# Notebook: an antibody Fv against a viral metagenome protein

The target is a putative structural protein from a viral metagenome, and the sequence below may be only one domain of it.

Target sequence: MDVVKKMIRRHEEYRETVYLDTEEIPTGGWGHAFHVGSKLPMDIWEQIFEYDFNLHADEFCKFKERFHLNTNAARDAALIDMMFCMGASRLRKFVKMITALVLEDYQTAADEILDSDFGRTHKNRAAELAGIMRTGKL

The site under study is mostly helical and chemically mixed. One stretch offers D52, L55, H56 and E59. Another, from M83 to T99, is rich in positive charge (R90, R92, K93, K96), with greasy V95 and I98 set among the basic residues. R66, F67 and V102 add to the surface.

The binder is an antibody Fv, a heavy and a light variable domain, numbered sequentially along each chain. Structures and binding effects alike are computed by a structure prediction model that judges the interface; none is measured.

Starting design: VH: QVQLVQSGAEVKKPGASVKVSCKASGYTFTSYTLHWVRQAPGQGLEWMGETDFSGRHTTYNEKFKGKATMTRDTSTSTAYMELSSLRSEDTAVYYCTIEDDDTDALAYWGQGTLVTVSS VL: DIVMTQTPLSLSVTPGQPASISCRSSQSLGGLPEFIFLEWYLQKPGQSPKLLIYKASNRASGVPDRFSGSGSGTDFTLKISRVEAEDVGVYYCFQDQYRPPTFGQGTKLEIK

Here is the predicted structure of the unmutated complex.
Amino acid sequence: MDVVKKMIRRHEEYRETVYLDTEEIPTGGWGHAFHVGSKLPMDIWEQIFEYDFNLHADEFCKFKERFHLNTNAARDAALIDMMFCMGASRLRKFVKMITALVLEDYQTAADEILDSDFGRTHKNRAAELAGIMRTGKL
Amino acid sequence: QVQLVQSGAEVKKPGASVKVSCKASGYTFTSYTLHWVRQAPGQGLEWMGETDFSGRHTTYNEKFKGKATMTRDTSTSTAYMELSSLRSEDTAVYYCTIEDDDTDALAYWGQGTLVTVSS
Amino acid sequence: DIVMTQTPLSLSVTPGQPASISCRSSQSLGGLPEFIFLEWYLQKPGQSPKLLIYKASNRASGVPDRFSGSGSGTDFTLKISRVEAEDVGVYYCFQDQYRPPTFGQGTKLEIK
């Protein structure tokens, strides 16, 4: 079986980037097709999630260091969740929330999460994250 | 040296589509956000949207949702903006620009791509 | 949307004289100084915009010290202490604190 896998990988050129093949099908890796409606096992989706999570957690560590935040683990989790949703550039410009975080005023930080574009477009998610921010508990 | 080089000018008929490219060099892509800004002839600047290189975070100005599609190719360090269902009012110069992580401002600008929609 | 209102829209200045451009936002751009996402851009004739000032008062790299920015809340000012011929163009203020980010309508600076 390992000989067959090596032969297939040799024939299917590896591409780390998703591209359109000659039939305009999104394709990546060793010839994997990503049709709209494509299905993959949970363990593969978990690996993709781990990759995305680690990327955003790394960005959060930079964010926390940049603003010298003293947030606990639960509040960090809320901020990582927001980082995952909106990205680093948007989170760094969340001025009223960050101002409150720097002052360790977590009630105001929670209120600002709710009173924001994020809070208006992600009402249930924002309500949960604001609760975590307010209480410092998951 | 950060440089943004855009694709050349385009002339299109109403109803067509166009895809503008923006190739970045001299910049690391670990946290950068690329923006698109348009300028109609004789007019001011108008923000269209932004995307990051994670591919997860694209935000459109509501005015351009459904009109513009912003994508990227990390292997070539190239961003794309596609405009669909072109109308004469889409005639403009389209700029790509990169937000610098240190300033949080639009520090690097492409040369602009003129898209002309003639009926 | 946040409206950024520039005054004047056109300015004619004798070389060597000072110039001042005002920008007013329809909502306060507040918080700590490093979180005021208010920028000034210069678009010289036939060129792309270039960053002059970021976070209201910081000069971008390579920008001469005759350019200065100030302001807070809703009122922001760009000053040029001694206008030079190379300063001709259209000046835009820009806010990226509220969605969507918005430019002012521009101020055209000409030499008298």
């Amino acid at each position: 079986m390992d000989v067959v896998k090596k032969m297939i990988r040799r024939h299917e050129e590896y591409r780390e980037t998703v591209y359109l093949d000659t039939e305009e099908i999104p394709t990546g890796g060793w010839g994997h097709a990503f049709h709209v409606g494509s299905k993959l096992p949970m363990d593969i989706w978990e690996q993709i999630f781990e990759y995305d999570f680690n990327l955003h957690a790394d960005e959060f560590c930079k964010f926390k260091e940049r603003f010298h935040l003293n947030t606990n683990a639960a509040r960090d989790a809320a901020l990582i969740d927001m980082m995952f949703c909106m990205g680093a550039s948007r989170l760094r410009k969340f001025v009223k929330m960050i101002t409150a975080l720097v002052l360790e005023d977590y009630q105001t930080a929670a209120d600002e999460i709710l009173d924001s574009d994020f809070g208006r477009t992600h009402k249930n998610r924002a309500a949960e994250l604001a609760g975590i921010m307010r209480t410092g508990k998951l | 040296q950060v440089q943004l080089v855009q694709s050349g000018a385009e002339v299109k008929k109403p109803g067509a589509s166009v895809k503008v490219s923006c190739k970045a060099s001299g910049y690391t892509f670990t946290s950068y956000t690329l923006h698109w800004v348009r300028q109609a002839p004789g007019q001011g600047l108008e923000w269209m949207g932004e995307t990051d290189f994670s591919g997860r975070h694209t935000t459109y100005n509501e005015k351009f949702k459904g009109k513009a599609t912003m994508t990227r190719d990390t292997s070539t360090s190239t961003a794309y903006m596609e405009l669909s269902s072109l109308r004469s009012e889409d005639t403009a110069v389209y700029y790509c620009t990169i937000e610098d992580d240190d300033t949080d401002a639009l520090a690097y600008w492409g040369q602009g791509t003129l898209v002309t929609v003639s009926s | 949307d946040i409206v950024m209102t520039q005054t004047p829209l056109s300015l004619s200045v004798t070389p060597g004289q000072p110039a001042s451009i005002s920008c007013r936002s329809s909502q306060s751009l507040g918080g700590l100084p490093e979180f005021i996402f208010l920028e000034w851009y210069l678009q010289k004739p036939g060129q792309s915009p270039k960053l002059l000032i970021y976070k209201a008062s910081n000069r971008a790299s390579g920008v001469p010290d005759r350019f200065s920015g100030s302001g807070s809340g809703t009122d922001f000012t760009l000053k040029i202490s001694r206008v030079e011929a190379e300063d001709v163009g259209v000046y835009y203020c820009f806010q990226d604190q509220y969605r969507p980010p918005t430019f002012g309508q521009g101020t055209k600076l000409e030499i008298k």

This design is the first incumbent. The model gives it no pose reliable enough to assign contacts, so the early candidates are read mainly through general chemistry. Each candidate is built on the incumbent of the moment.

## 1. Light D96→A

D96 sits in CDR-L3. The substitution trades a negatively charged side chain for a small, neutral methyl group. The incumbent's pose is too uncertain to say what D96 touches.

Light D96→A, predicted call: no real difference. The incumbent stays. A96 has no dependable contacts either, so the model offers no structural explanation. An acid could in principle suit this basic target surface, but at this stage removing it costs nothing visible.

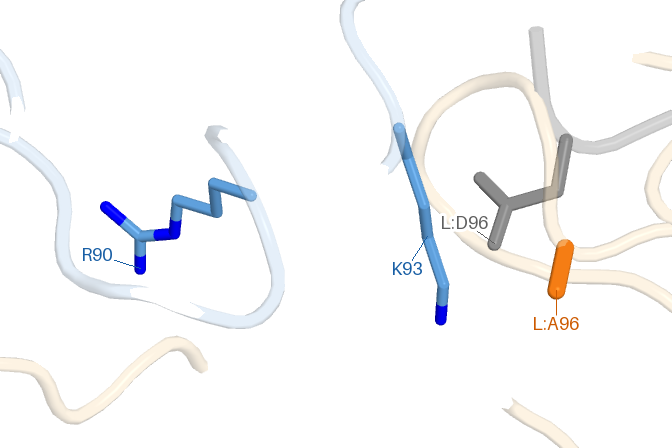
Close-up of light D96→A, with the old side chain in gray, the new one in orange and target residues R90 and K93 in blue. The close-ups each come from a single predicted structure, whose polar contacts are dashed; only those that persist from model to model count as bonds in the text.

## 2. Heavy T33→L, heavy D102→G, light R99→G

Three loops change together. In CDR-H1, T33 becomes the larger, greasy L. In CDR-H3, D102 loses its charged side chain, and in CDR-L3, R99 loses its long, positive one. None of the three has an assignable partner in the incumbent.

The modeled complex suggests that this trio, versus the incumbent, loosens binding to the target. The incumbent stays. No trustworthy contacts appear afterward, and with three substitutions at once the loss can't be pinned on any one of them.

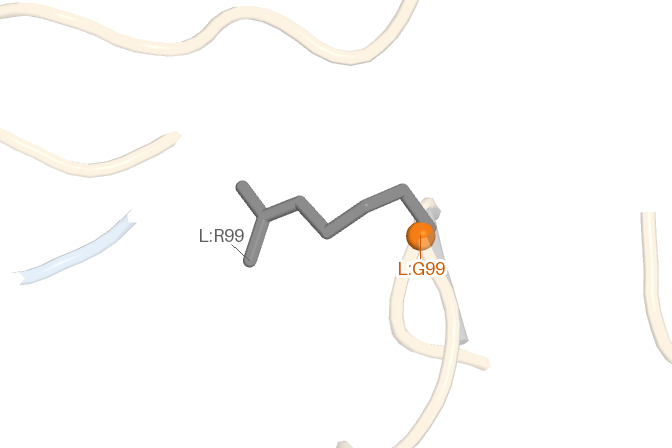
Close-up of light R99→G, with the old binder laid onto the new pose and no target residue close enough to be drawn.

## 3. Heavy S54→V

S54 lies in CDR-H2. V swaps a small polar side chain for a somewhat larger greasy one, which could pay off if a hydrophobic partner were in reach. What S54 itself meets is unresolved.

Within the binder, the S54→V change leaves its predicted affinity for the target about where it was. The incumbent stays. V54 finds no lasting contact on the target, which fits a position that contributes little directly.

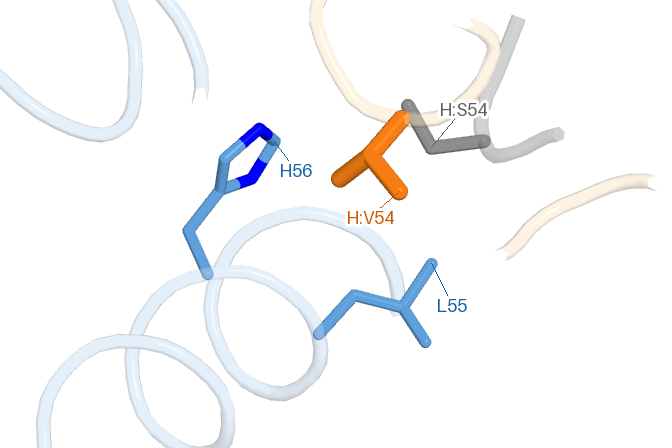
Close-up of heavy S54→V, with target residues L55 and H56.

## 4. Heavy E99→L

E99 is in CDR-H3. The substitution keeps a fair-sized side chain but replaces negative charge with pure hydrophobicity. The incumbent's pose doesn't settle which target residues E99 faces.

With E99→L installed, the binder is expected to prove an inferior binder. The incumbent stays. L99 has no dependable contacts, so the reason is an inference: the target surface carries several R and K side chains, and a greasy residue can't answer their charge as an acid can.

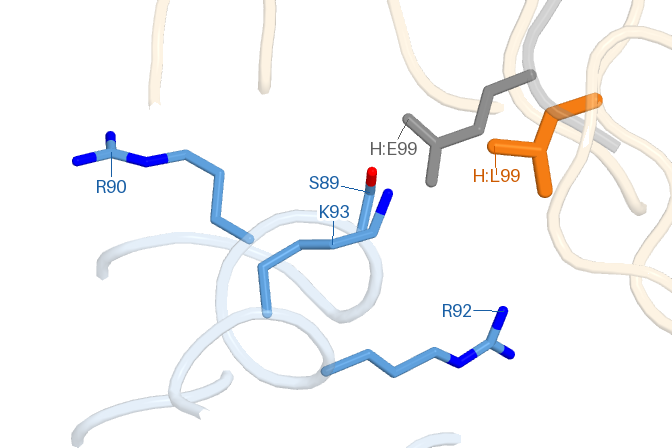
Close-up of heavy E99→L, with target residues S89, R90, R92 and K93.

## 5. Heavy T33→N

This candidate returns to T33 in CDR-H1, now alone and with a polar replacement. N is slightly larger than T and brings an amide. The partner of T33 is still undefined.

T33→N has next to no effect on predicted binding. The incumbent stays. N33 has no clear partner either, so the contacts don't explain the result; a modest polar swap simply appears to be tolerated here.

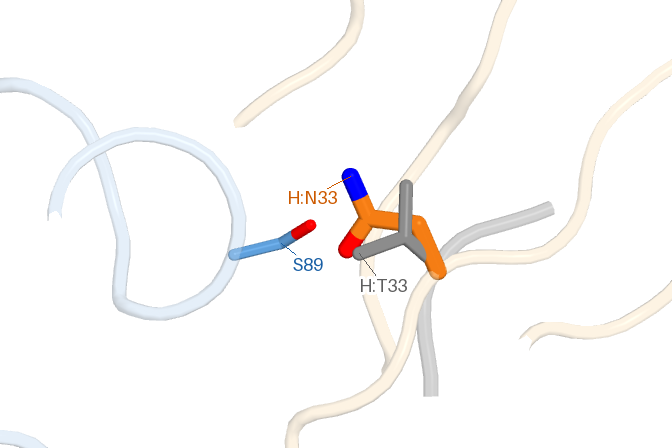
Close-up of heavy T33→N, with target residue S89.

## 6. Heavy R56→S

R56, in CDR-H2, is long and positively charged; S is short and neutral. The change removes most of the side chain's reach. No contact can be assigned to R56 in the incumbent.

Heavy R56→S, predicted call: about even. The incumbent stays. S56 has no assignable contact, and the model gives no reason for the tie. With the whole pose this uncertain, the result says little about what R56 might do in a well-defined complex.

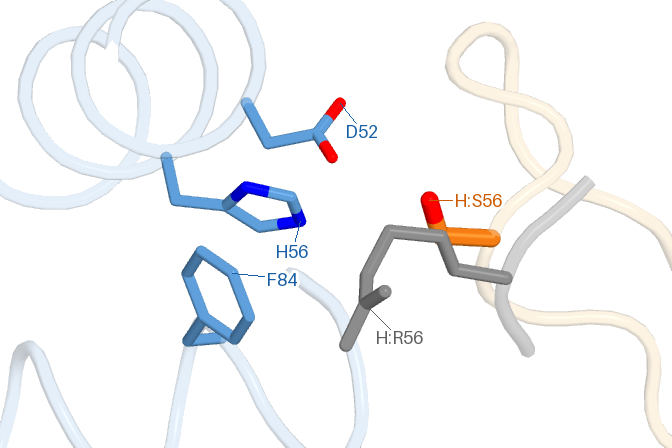
Close-up of heavy R56→S, with target residues D52, H56 and F84.

## 7. Heavy S31→Y

S31 is in CDR-H1. Y adds a broad aromatic ring with a polar tip, a side chain common in antibody interfaces. S31 has no defined role in the incumbent.

The modeled complex suggests that S31→Y, versus the incumbent, does not appreciably change binding to the target. The incumbent stays. Y31 does lie against the target's L55, a sensible pairing of ring and greasy side chain, yet that added contact brings no predicted gain.

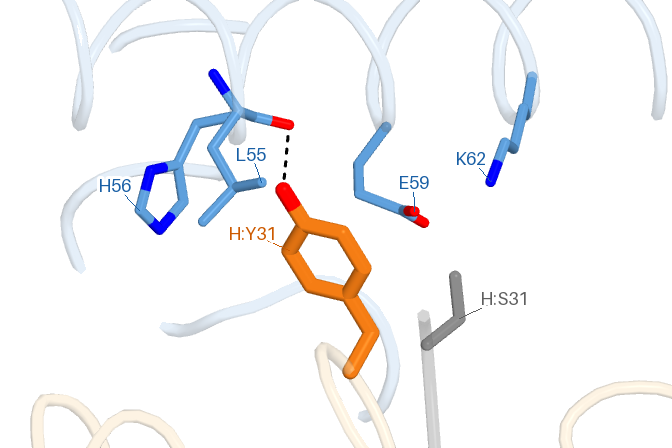
Close-up of heavy S31→Y, with target residues L55, H56, E59 and K62.

## 8. Heavy R56→Y, heavy H57→T, light F37→E

Two neighbors in CDR-H2 change along with one residue in CDR-L1. R56 gives up its charge for an aromatic ring, H57 loses its ring for a small polar side chain, and the light chain's F37 goes from aromatic to negatively charged. None has an assigned contact beforehand.

Within the binder, this combined change decreases its predicted affinity for the target. The incumbent stays. The new residues have no reliable contacts, and the trio leaves open which substitution does the harm.

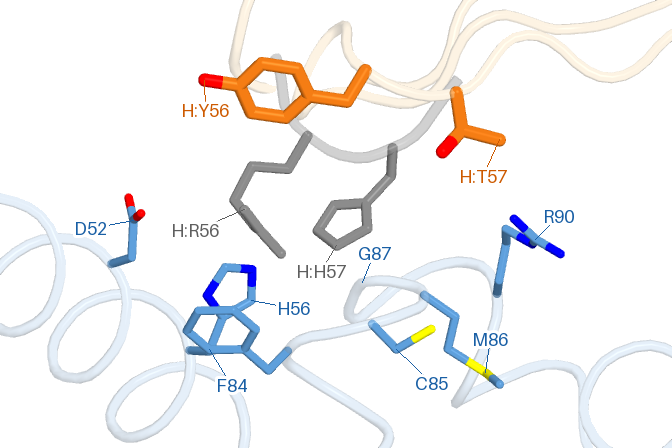
Close-up of heavy H57→T and R56→Y, with target residues D52, H56, F84, C85, M86, G87 and R90.

## 9. Light Q97→E

Q97 is in CDR-L3. E has nearly the same size and shape, so the substitution is close to a pure test of negative charge. What Q97 touches in the incumbent is unresolved.

With Q97→E installed, the binder is expected to prove a superior binder. This candidate becomes the incumbent. E97 now rests against the target's V95. Since size barely changes, the likely benefit is the new negative charge in a neighborhood that includes K93 and K96.

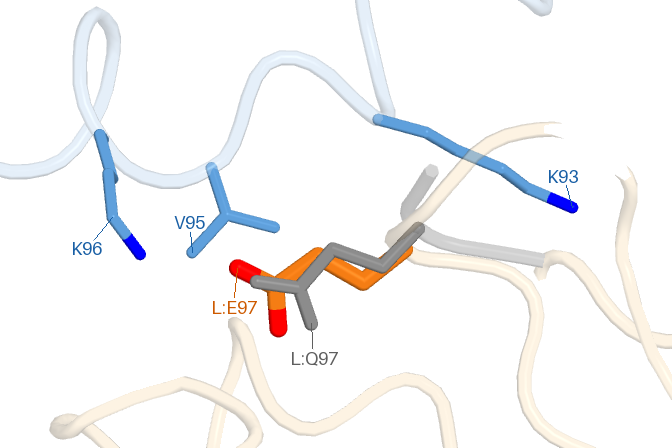
Close-up of light Q97→E, with target residues K93, V95 and K96.

## 10. Light F37→P

In the new incumbent, F37 of CDR-L1 lies against the target's K93 and V95. P is much smaller and not aromatic, so the substitution risks giving up contact area.

F37→P improves predicted binding by a large margin, and the candidate becomes the incumbent. P37 keeps V95 and gives up K93. Elsewhere, the backbones of heavy D102 and light S28 gain hydrogen bonds to R66 and K96, and heavy D104 comes to lie against K93. The smaller side chain may let the two surfaces settle together better.

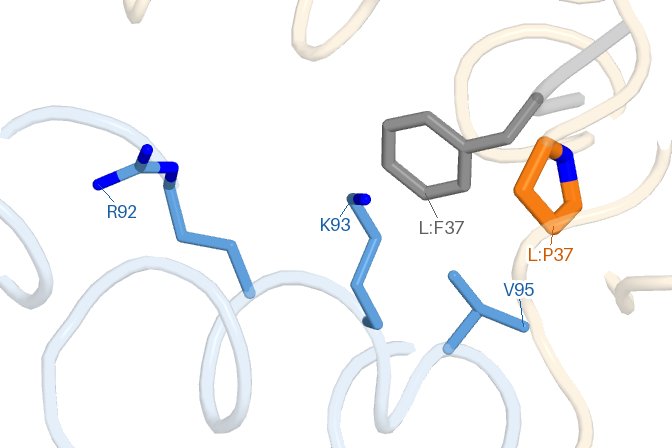
Close-up of light F37→P, with target residues R92, K93 and V95.

## 11. Heavy F53→Y

F53 is in CDR-H2 and makes no lasting contact with the target in the incumbent. Y keeps the ring and adds a hydroxyl.

Heavy F53→Y, predicted call: no meaningful difference. The incumbent stays. Y53 only grazes the target's L55, and so slight a contact fits the flat result.

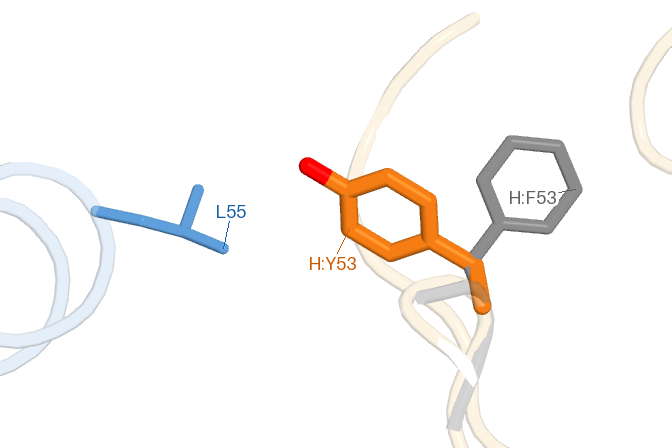
Close-up of heavy F53→Y, with target residue L55.

## 12. Heavy T33→I, heavy S54→Y, heavy R56→V

With a clearer pose, the old roles can be read. T33 sits against S89. S54 has no steady partner. R56 lies along H56 and F84, and its side chain hydrogen-bonds to the backbone of F84. The substitutions bring in a greasy I, a bulky Y and a short, greasy V.

The modeled complex suggests that this trio, versus the incumbent, loosens binding to the target severely. The incumbent stays. The reliable pose is lost, so no new contacts can be named. V56 can't replace the hydrogen bond of R56, which may contribute, but the two larger neighbors could be at fault as well.

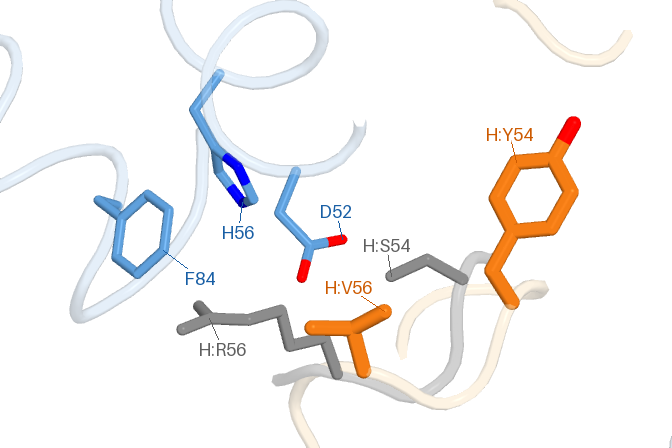
Close-up of heavy R56→V and S54→Y, with the variant laid onto the earlier design's pose and target residues D52, H56 and F84.

## 13. Heavy F53→L, heavy R56→G, heavy E99→D

F53 again starts without a steady contact, and R56 holds H56 and F84 as before. E99 is well engaged: it hydrogen-bonds to S89 and forms salt bridges with R92 and K93. L removes a ring, G removes a whole side chain, and D keeps the charge of E99 on a shorter arm.

Within the binder, this combined change sharply decreases its predicted affinity for the target. The incumbent stays. L53 and G56 make no steady contact. D99 keeps S89 but loses both salt bridges, plausibly because it is shorter. Heavy H57 also loses its packing on H56, M86 and G87. The trio doesn't show which loss matters most.

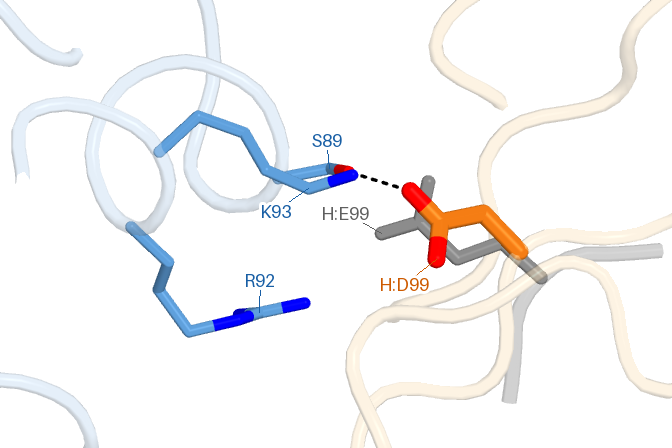
Close-up of heavy E99→D, with target residues S89, R92 and K93.

## 14. Heavy R56→M, light D96→N, light R99→I

R56 still holds H56 and F84. Light D96 packs on K93 and forms a salt bridge with it. Light R99 lies against R90, placing two positive charges close together. The substitutions remove all three charges: M stays long and flexible, N stays polar, and I is greasy.

With the three installed, the binder is expected to prove a superior binder, and the candidate becomes the incumbent. M56 packs on D52 and H56. N96 keeps K93 and hydrogen-bonds to R90. I99 still covers R90, while its backbone hydrogen-bonds to D117. Heavy E50 gains contact with R90, and heavy D104 loses K93. Relief of the R99–R90 repulsion is a likely contributor, though the trio can't prove it.

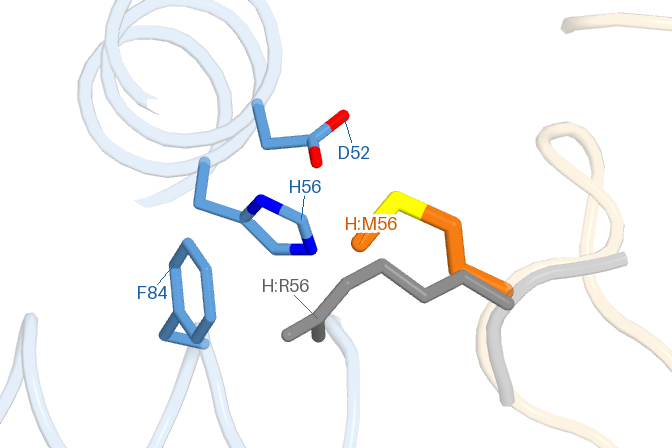
Close-up of heavy R56→M, with target residues D52, H56 and F84.

## 15. Light F35→Y

F35, in CDR-L1, sits in a largely greasy patch of the target made by F67, V95, I98, T99 and V102. Y keeps the aromatic ring and adds a hydroxyl.

F35→Y has almost no effect on predicted binding. The incumbent stays. Y35 retains F67, V95, I98 and V102 but loses T99. The preserved ring probably accounts for the tie.

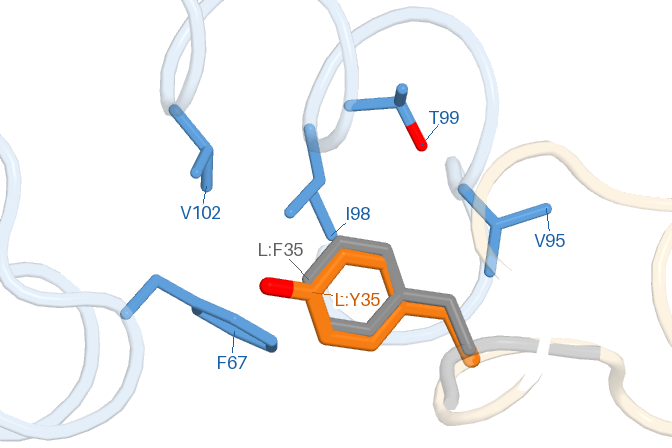
Close-up of light F35→Y, with target residues F67, V95, I98, T99 and V102.

## The best design

The overall best is candidate 14, which carries light Q97→E, F37→P, D96→N and R99→I with heavy R56→M. It is predicted to bind far better than the start, through an interface modeled with moderate confidence.

Final design: VH: QVQLVQSGAEVKKPGASVKVSCKASGYTFTSYTLHWVRQAPGQGLEWMGETDFSGMHTTYNEKFKGKATMTRDTSTSTAYMELSSLRSEDTAVYYCTIEDDDTDALAYWGQGTLVTVSS VL: DIVMTQTPLSLSVTPGQPASISCRSSQSLGGLPEFIPLEWYLQKPGQSPKLLIYKASNRASGVPDRFSGSGSGTDFTLKISRVEAEDVGVYYCFQNEYIPPTFGQGTKLEIK

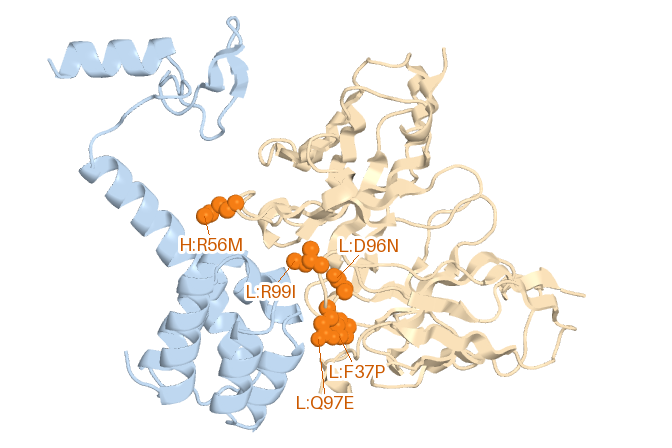
The whole final complex, with the target in pale blue, the binder in pale orange and the side chains that differ from the start as orange spheres.

## What this target wants from a binder

The predictions favor acids facing the target's basic patch. Heavy E99 is the clearest case: L alone weakens predicted binding, and the shorter D appears in a losing trio, so E is the safer choice. Light E97 helps on its own, and in the final model it forms a salt bridge with K96. Heavy E50 and D104 also pair with basic residues there.

Light position 35 wants an aromatic ring for the greasy patch around V95 and I98; F and Y serve about equally. Light position 37 favors compact P over F, while E there is seen only in a losing group.

Near R90, a positive side chain looks like a poor match. Light I99 is favored over R99 only as part of a group, and G99 occurs in a losing one. Light position 96 seems flexible, since A is tolerated early and N belongs to the winning trio.

Heavy position 56 seems to want reach once the pose is defined. M sits in a winning trio, V and G in losing ones, and the neutral result for S comes from the uncertain starting pose. Beside it, H57 is worth keeping for its contacts with H56 and M86. At heavy position 33, small polar T or N is the cautious choice, because L and I appear only in losing groups.

Extra bulk at the heavy chain's edge earns little: Y at 31 or 53 changes almost nothing. What to avoid, on these predictions, is stripping acids from the basic patch or placing positive charge against it.